The binder covers a patch of HypA, a hydrogenase maturation factor from Clostridia, where the N-terminal helix lies beside a long beta strand near the other end of the chain. The starting design, a 63-residue minibinder, pairs its backbone with that strand and rests its own helix against the target's.

Target sequence: MHELALAQQLLQVVEQTARANRLKNVVEIKIVVGEMMAVVPEALEFSFQVISQNTVAQGAKLVIEEQQALNACPQCQETYPWLEYGYRCPSCSHLGGKIIQGRDFYIDYIEGDEASSDKS

Starting binder: VPPLLLRVVGVEARKERVPAPGSPGRLRPHARVTFEPTDDPDEARRSLRAALRRLRRAFRRLQ

Modelled complex:
Amino acid sequence: MHELALAQQLLQVVEQTARANRLKNVVEIKIVVGEMMAVVPEALEFSFQVISQNTVAQGAKLVIEEQQALNACPQCQETYPWLEYGYRCPSCSHLGGKIIQGRDFYIDYIEGDEASSDKS
Amino acid sequence: VPPLLLRVVGVEARKERVPAPGSPGRLRPHARVTFEPTDDPDEARRSLRAALRRLRRAFRRLQ
Repeated sequence: MHELALAQQLLQVVEQTARANRLKNVVEIKIVVGEMMAVVPEALEFSFQVISQNTVAQGAKLVIEEQQALNACPQCQETYPWLEYGYRCPSCSHLGGKIIQGRDFYIDYIEGDEASSDKS
Repeated sequence: VPPLLLRVVGVEARKERVPAPGSPGRLRPHARVTFEPTDDPDEARRSLRAALRRLRRAFRRLQ
């Protein structure tokens, strides 16, 4: 369900970007999804394909890169993988590290064909 | 899984042309919009609206 809401927000950005750059179609969309967002890539792809019907983004390939979630230990400054160690530093056993990446979601780029006959 | 509300925390725009086999008219605008979770639906809506305005202005300057 929340993949549909993500897809709706993604489509709004994609359409604005395509319009601002006078793209006649969108062929590829690159996104980066933080590991802690718990997004199921196939569900997001499906939701996007459904809602993008009859838009400039119809048929666009959604390229999803998962970004590793990392903690930083405030005691020894080591960064470590959240998935493997949670909030416990593997070097010094300090509990409670801070997430420094992998908690967000971002669009990297879109790719599309220009409206070729317009010199605007 | 609970509904995920997202607020926009970052907007970057730049433009590049993509070399593509057999299709040199391909364009890759970079519309980097960074989101993070929020529990405020008004913040989510306002920040997205502001991000869309910023993208429109940024790409106009890059033309």

Every structure and effect here is computed rather than measured, and the effects come from comparing how a structure predictor rates each interface. Each variant is built on the current lead, initially the starting design, and compared with it.

## Variant 1: positions 11 and 59

As far as binding the target goes, changing Val11 to Ala and Phe59 to Met is predicted to be detrimental. The binder can no longer be placed reliably. Its loop residue Val11 has no lasting target contact, whereas Phe59, on its helix, lies against the target's Thr17, Ala20 and Asn21. Losing that broad ring is a plausible cause, but neither change is tested alone.

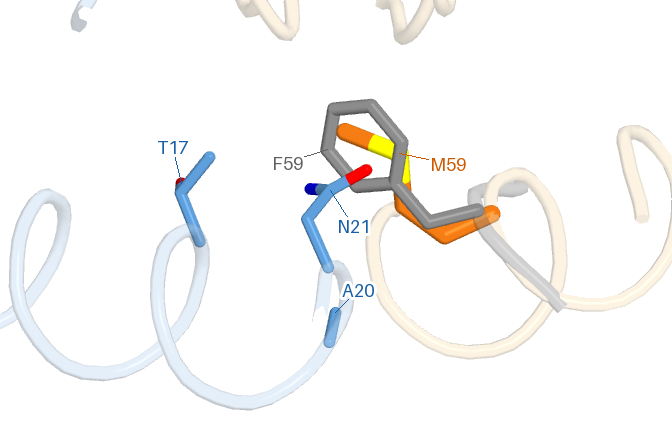
Phe59 to Met near the target's Thr17, Ala20 and Asn21, with the old side chain gray, the new one orange and target residues blue. In every panel, a dashed line is a polar contact in that particular model; a bond that most other predictions lack is treated as absent in the text.

## Variant 2: positions 6 and 28

With Leu6 to Lys and Arg28 to Tyr, the modelled bond with the target is weaker than in the current lead. No dependable complex emerges. The binder's Leu6 normally touches the target's Leu6 and Gln9, and its Arg28 leans on Tyr109 and pairs with Glu111. The changes put a charge on a partly greasy spot and remove a salt bridge, and either could matter.

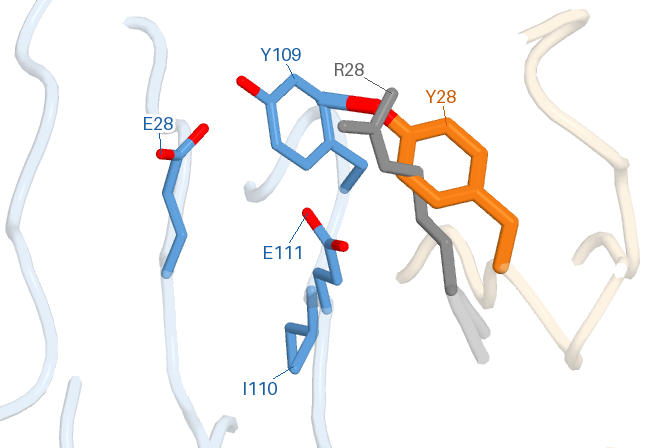
Arg28 to Tyr beside the target's Glu28, Tyr109 and Glu111.

## Variant 3: positions 3, 32, 52 and 56

In silico, combining Pro3 to Arg, Arg32 to Leu, Leu52 to Arg and Arg56 to Pro should lower affinity for the target. The binding mode becomes uncertain. In the current lead, Arg32 rests on the target's Tyr106 and Leu52 on its Gln12, Val13 and Gln16, while the other positions only graze it. A proline inside the binder's helix is one suspect, since it breaks backbone hydrogen bonding.

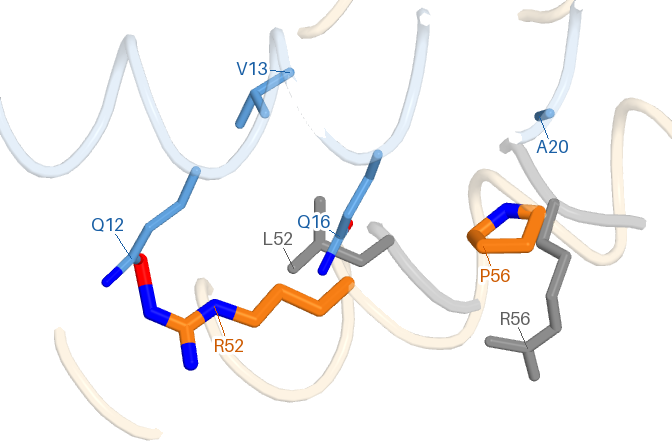
Leu52 to Arg and Arg56 to Pro opposite the target's Gln12, Val13, Gln16 and Ala20.

## Variant 4: positions 31 and 52

Changing Ala31 to Arg and Leu52 to Ser is predicted to be detrimental to binding. There is no trustworthy pose to inspect. Both original side chains face the target helix, with the binder's Ala31 touching Thr17. Arginine may be hard to bury there, and serine offers little nonpolar surface, but their effects cannot be separated.

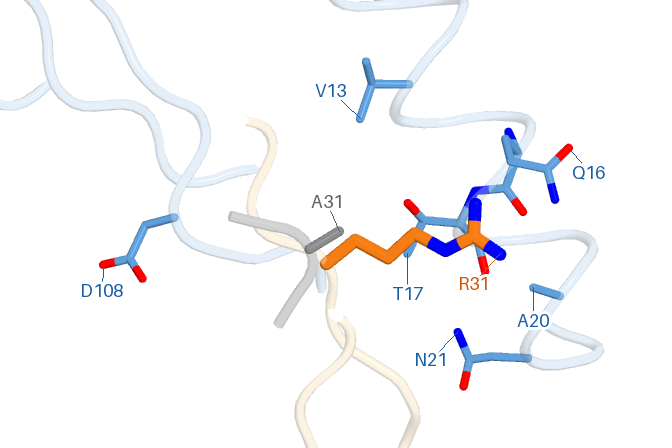
Ala31 to Arg, overlaid on the earlier design's pose, near the target's Val13, Thr17 and Asp108.

## Variant 5: position 29

In the Pro29 to Phe variant, the bond with the target is predicted to be about as strong as in the current lead. This strand position keeps its backbone hydrogen bond to the target's Ile110 and still meets Thr17, Asn21 and Leu23. However, packing on Ile110 goes, as do contacts from the binder's Leu27 and Ala31, and its Glu36 comes near the like-charged target Asp104. The ring seems to fit without net benefit, so proline stays.

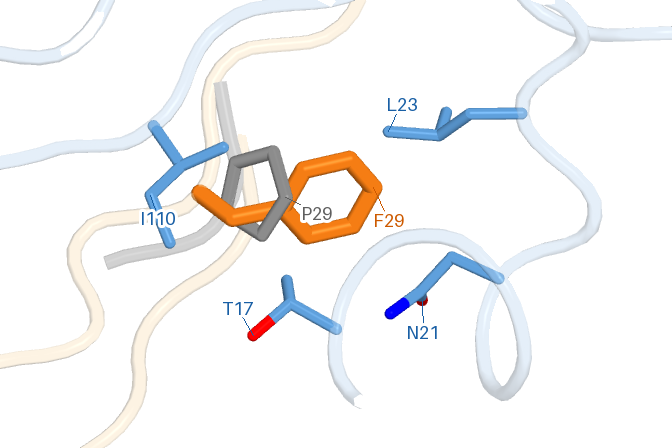
Pro29 to Phe among the target's Thr17, Asn21, Leu23 and Ile110.

## Variant 6: positions 27 and 33

In silico, Leu27 to Tyr with Val33 to Tyr should lower affinity for the target. The model cannot settle on a placement. Both positions belong to the strand pairing: the binder's Leu27 bonds to the target's Gly112 backbone and touches Leu23 and Glu114, while Val33 bonds to Ile107 and touches Val13. Bulky rings might push the backbones apart.

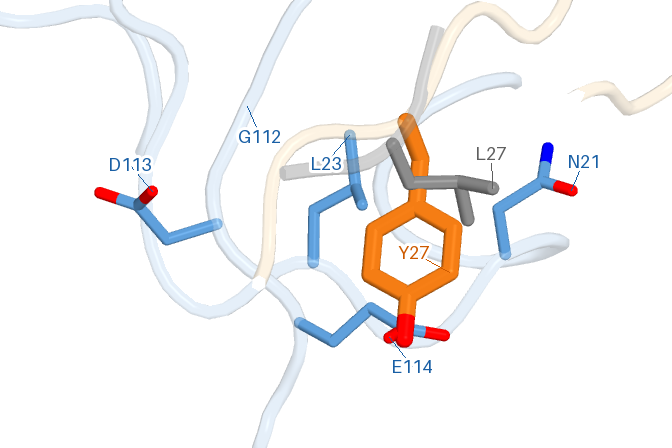
Leu27 to Tyr, overlaid on the earlier design's pose, near the target's Leu23, Gly112 and Glu114.

## Variant 7: positions 27 and 52

As far as predicted binding goes, Leu27 to Tyr with Leu52 to Val is detrimental. The complex is again poorly defined. Tyrosine at binder position 27 is shared with the previous variant, which casts suspicion on it. Still, valine is shorter than leucine and less suited to a helix, so it could also contribute.

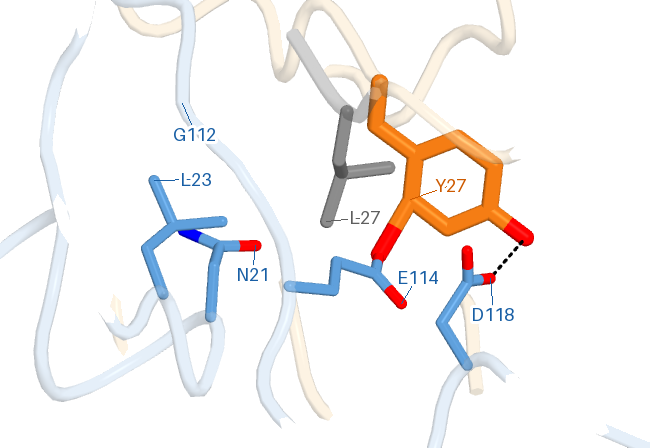
Leu27 to Tyr with the target's Asn21, Leu23, Gly112 and Glu114.

## Variant 8: position 31

In the Ala31 to Met variant, the modelled bond with the target is much stronger than in the current lead. Alanine in this binder loop reaches only the target's Thr17. Methionine also reaches Ile107, Tyr109 and Ile110, and its backbone now hydrogen bonds to that of Asp108.

The binder's Val33 and Phe35 gain packing on Ile107 too, and its Arg28 adds a salt bridge to the target's Glu28. The flexible, nonpolar side chain probably fills space between the target's helix and strand, seating the whole pairing better. This becomes the current lead.

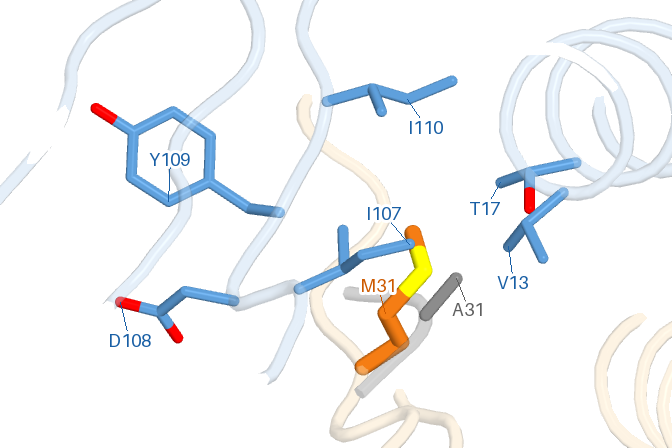
Ala31 to Met among the target's Thr17, Ile107, Asp108, Tyr109 and Ile110.

## Variant 9: position 52

In silico, Leu52 to Tyr should lower affinity for the target. Leucine on the binder helix spans the target's Gln12, Val13 and Gln16, whereas tyrosine keeps only Gln16. The rigid ring may fit poorly between the helices, though the contacts alone do not establish that. Leucine stays.

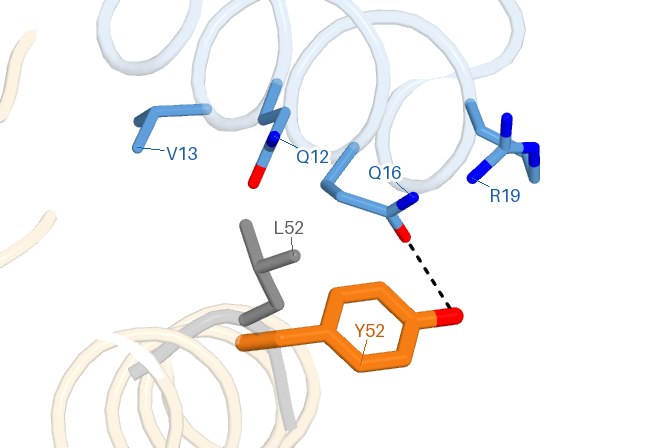
Leu52 to Tyr facing the target's Gln12, Val13 and Gln16.

## Variant 10: positions 18 and 52

For binding, Val18 to Leu with Leu52 to Arg is predicted to be roughly neutral. Binder loop position 18 gives up a faint contact with the target's Glu111, and Thr34 leaves the target's Asp104. Arg52 retains only Gln16 and sits near the target's positive Arg19. Since tyrosine sheds the same helix contacts and fares worse, those losses do not explain the difference. Neither change is kept.

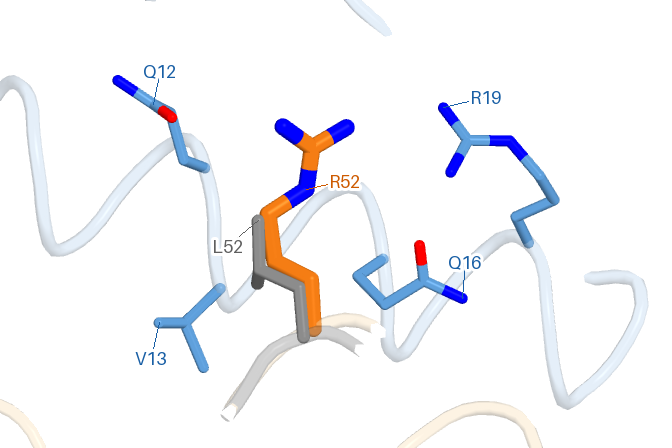
Leu52 to Arg near the target's Gln12, Val13, Gln16 and Arg19.

## Variant 11: positions 27 and 33

With Leu27 to Gln and Val33 to Gln, the predicted bond with the target is much weaker than in the current lead. No credible docking remains. Polar amides replace the binder side chains that cover the target's Leu23, Val13 and Ile107. Together with the tyrosine variants, this suggests that at least one of these positions needs a compact, nonpolar residue.

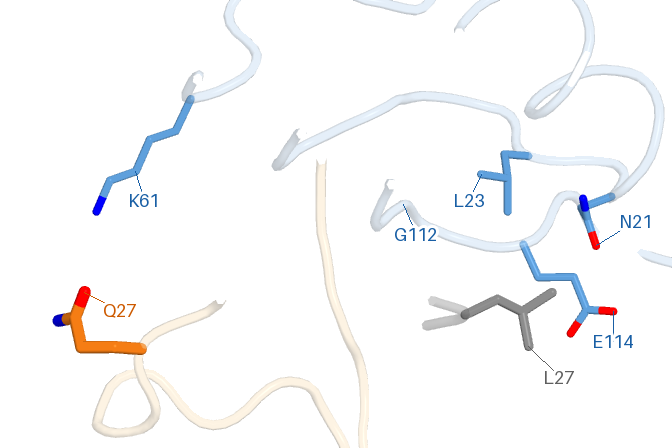
Leu27 to Gln, overlaid on the earlier design's pose, near the target's Leu23, Gly112 and Glu114.

## Variant 12: position 32

In silico, Arg32 to Val should sharply lower affinity for the target. Valine still touches the target's Tyr106, but its binder neighbours lose ground: Met31 parts from Ile110, Val33 from Ile107 and Thr34 from Tyr106. Arginine's long side chain can lie across an aromatic ring, and it may help hold this loop in a shape that seats those neighbours.

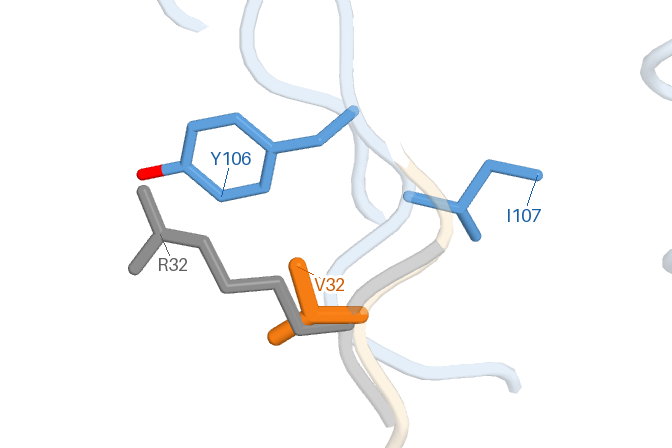
Arg32 to Val beside the target's Tyr106 and Ile107.

## Variant 13: position 35

As far as binding goes, Phe35 to Val is predicted to be strongly detrimental. On the binder strand, phenylalanine reaches the target's Gln9, Phe105 and Ile107. Valine keeps only the packing and backbone bond with Phe105. The binder's Val33 also loses the target's Val13 and Ile107, and Arg28 loses its salt bridge to Glu28. So short a side chain probably leaves a gap that loosens nearby packing.

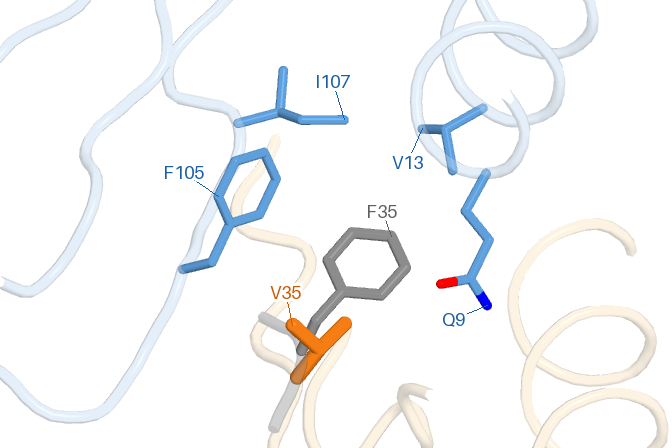
Phe35 to Val among the target's Gln9, Val13, Phe105 and Ile107.

## Variant 14: positions 6 and 34

With Leu6 to Ile and Thr34 to Lys, the computed bond with the target is far weaker than in the current lead. The binder's position becomes unclear. Its Leu6 ordinarily touches the target's Leu6 and hydrogen bonds through its backbone to Gln9, while Thr34 rests on Asp104 and Tyr106. Isoleucine shifts the branch point and lysine is a poorer strand former, but the contacts do not explain so large a drop.

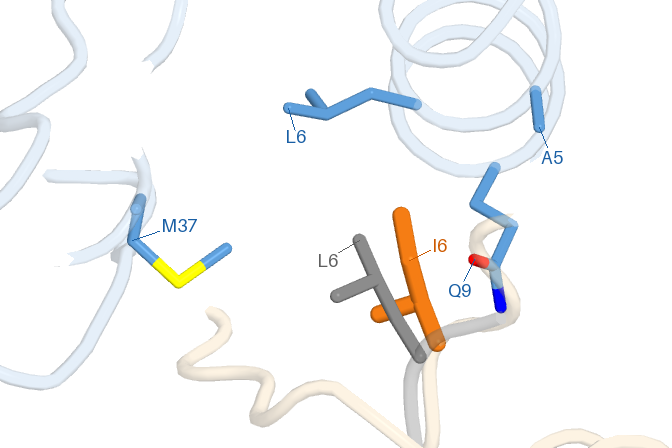
Leu6 to Ile, overlaid on the earlier design's pose, near the target's Ala5, Leu6 and Gln9.

## Variant 15: positions 28, 31, 37 and 48

In silico, combining Arg28 to Lys, Met31 to Phe, Pro37 to Asp and Leu48 to Ile should lower affinity for the target. Lys28 keeps the salt bridge to the target's Glu111 but not Glu28, Asp37 largely withdraws from the target's Met37, and Ile48 remains marginal. Phe31 adds the target's Val13 and Arg32 gains a hydrogen bond to Tyr106, yet the binder's Pro29 and Val33 lose packing. The ring may crowd its neighbours, though no single change can be blamed.

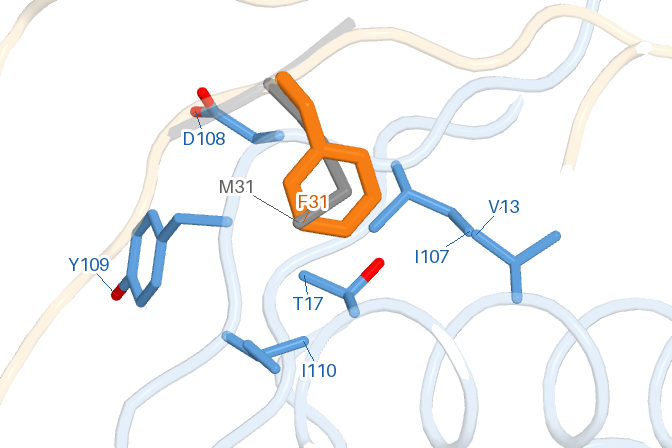
Met31 to Phe among the target's Val13, Thr17, Ile107 and Ile110.

## Variant 16: positions 35 and 48

Changing Phe35 to Leu and Leu48 to Met is predicted to be about neutral for binding. Like valine, Leu35 keeps the target's Phe105 and loses Gln9 and Ile107, but here the binder's Val33 holds its contacts. Met48, on the binder helix, goes from brushing the target's Gln9, Gln12 and Val13 to packing against them. Leucine may be large enough, or methionine may compensate. The current lead is unchanged.

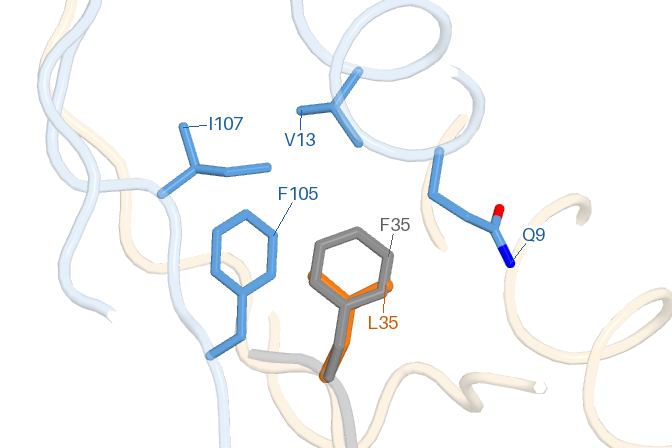
Phe35 to Leu near the target's Gln9, Phe105 and Ile107.

## Variant 17: positions 4 and 56

With Leu4 to Met and Arg56 to Thr, the predicted bond with the target is stronger than in the current lead. On the binder's first strand, Met4 keeps the target's His2 and extends to Met37. On its helix, Thr56 hydrogen bonds to the target's Gln16 and packs against Ala20, both of which arginine only skims. Either closer fit could account for the gain, and both changes carry forward.

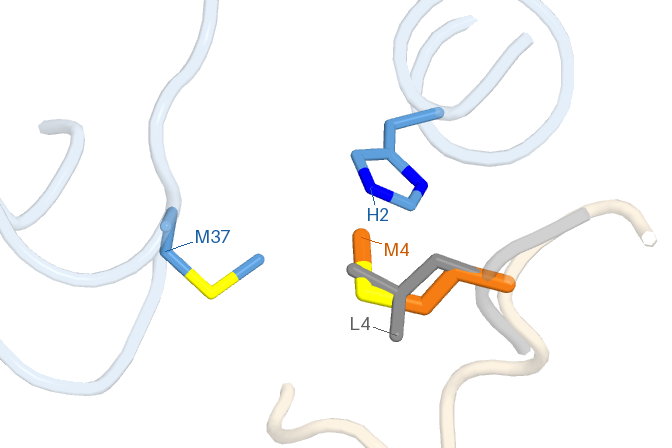
Leu4 to Met beside the target's His2 and Met37.

## Variant 18: positions 11, 28, 29 and 34

In silico, combining Val11 to Asp, Arg28 to Trp, Pro29 to Met and Thr34 to Val should raise affinity for the target. Trp28 gives up the salt bridges but still lies on the target's Tyr109 and Glu111, and Met29 adds the nonpolar Leu23 to proline's contacts. Val34 keeps the same partners, and Asp11 stays clear of the target.

Elsewhere, the binder's His30 gains hydrogen bonds to the target's Asp108, and its Leu6 shifts from the target's Leu6 and Gln9 to Val13. Credit cannot be divided, but the salt bridges at position 28 appear dispensable here. All four changes enter the current lead.

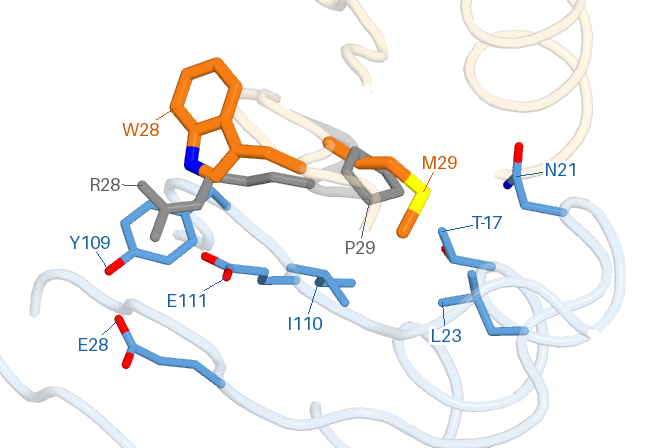
Pro29 to Met and Arg28 to Trp near the target's Thr17, Leu23, Tyr109, Ile110 and Glu111.

## Variant 19: positions 4 and 56

As far as binding goes, Met4 to Tyr with Thr56 to Arg is predicted to be beneficial. In the current lead, the binder's Met4 now touches just the target's Gln9, whereas tyrosine covers Ala5, Leu6 and Gln9. Position 56 only skims the target's Ala20 with either residue. The binder's Leu6 moves back from Val13 to Gln9, and Leu48 loses Gln12. The broader ring is the likelier source of the gain, though it is not tested alone. Both changes are kept.

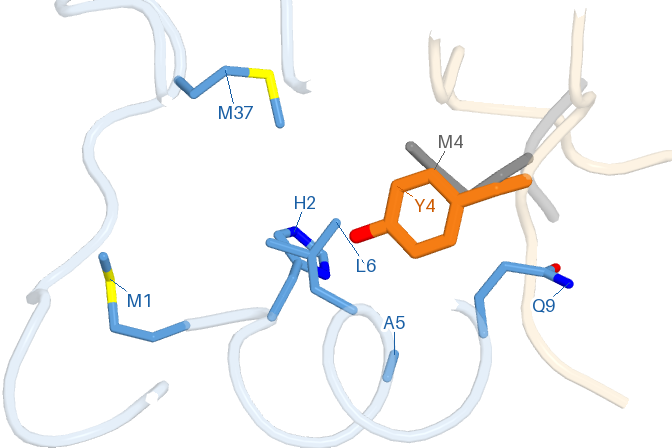
Met4 to Tyr near the target's Ala5, Leu6 and Gln9.

## The resulting design

Variant 19 is the best design overall, with a confidently modelled interface and much stronger predicted binding than the start. Its net changes are Leu4 to Tyr, Val11 to Asp, Arg28 to Trp, Pro29 to Met, Ala31 to Met and Thr34 to Val.

Final binder: VPPYLLRVVGDEARKERVPAPGSPGRLWMHMRVVFEPTDDPDEARRSLRAALRRLRRAFRRLQ

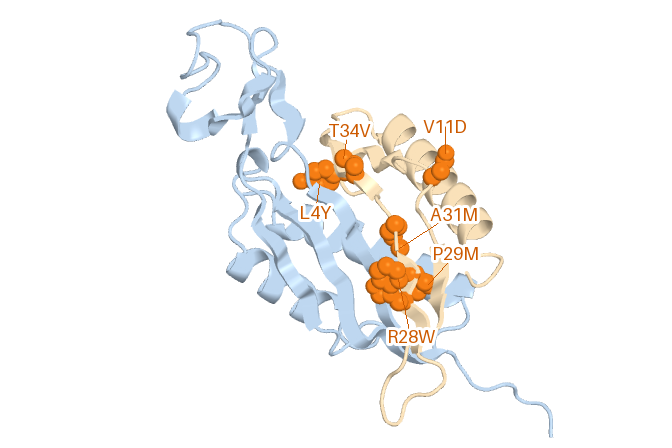
The whole final complex, with the target pale blue, the binder pale orange and side chains that differ from the start as orange spheres.

## What this target wants

The predictions favor a binder that pairs its backbone along the target's Phe105 to Glu114 and fills the space between that strand and the helix with nonpolar side chains. Methionine at binder position 31 is the best-supported gain. Around it, they favor Leu27 and Met29 by the target's Leu23, Val33 on Ile107, and a large hydrophobic residue at 35 against Phe105. The binder's Arg32 belongs on the target's Tyr106, while its Arg17 and Arg26 suit the acidic Glu111, Asp113 and Glu114.

With less direct evidence, the predictions favor binder aromatics at 4, 28 and 59, and leucine at 6 and 52. They argue against valine at 32 or 35 and tyrosine at 52. Tyrosine or glutamine at 27 and 33, and proline within the binder helix, also look best avoided, although these appear only alongside other changes.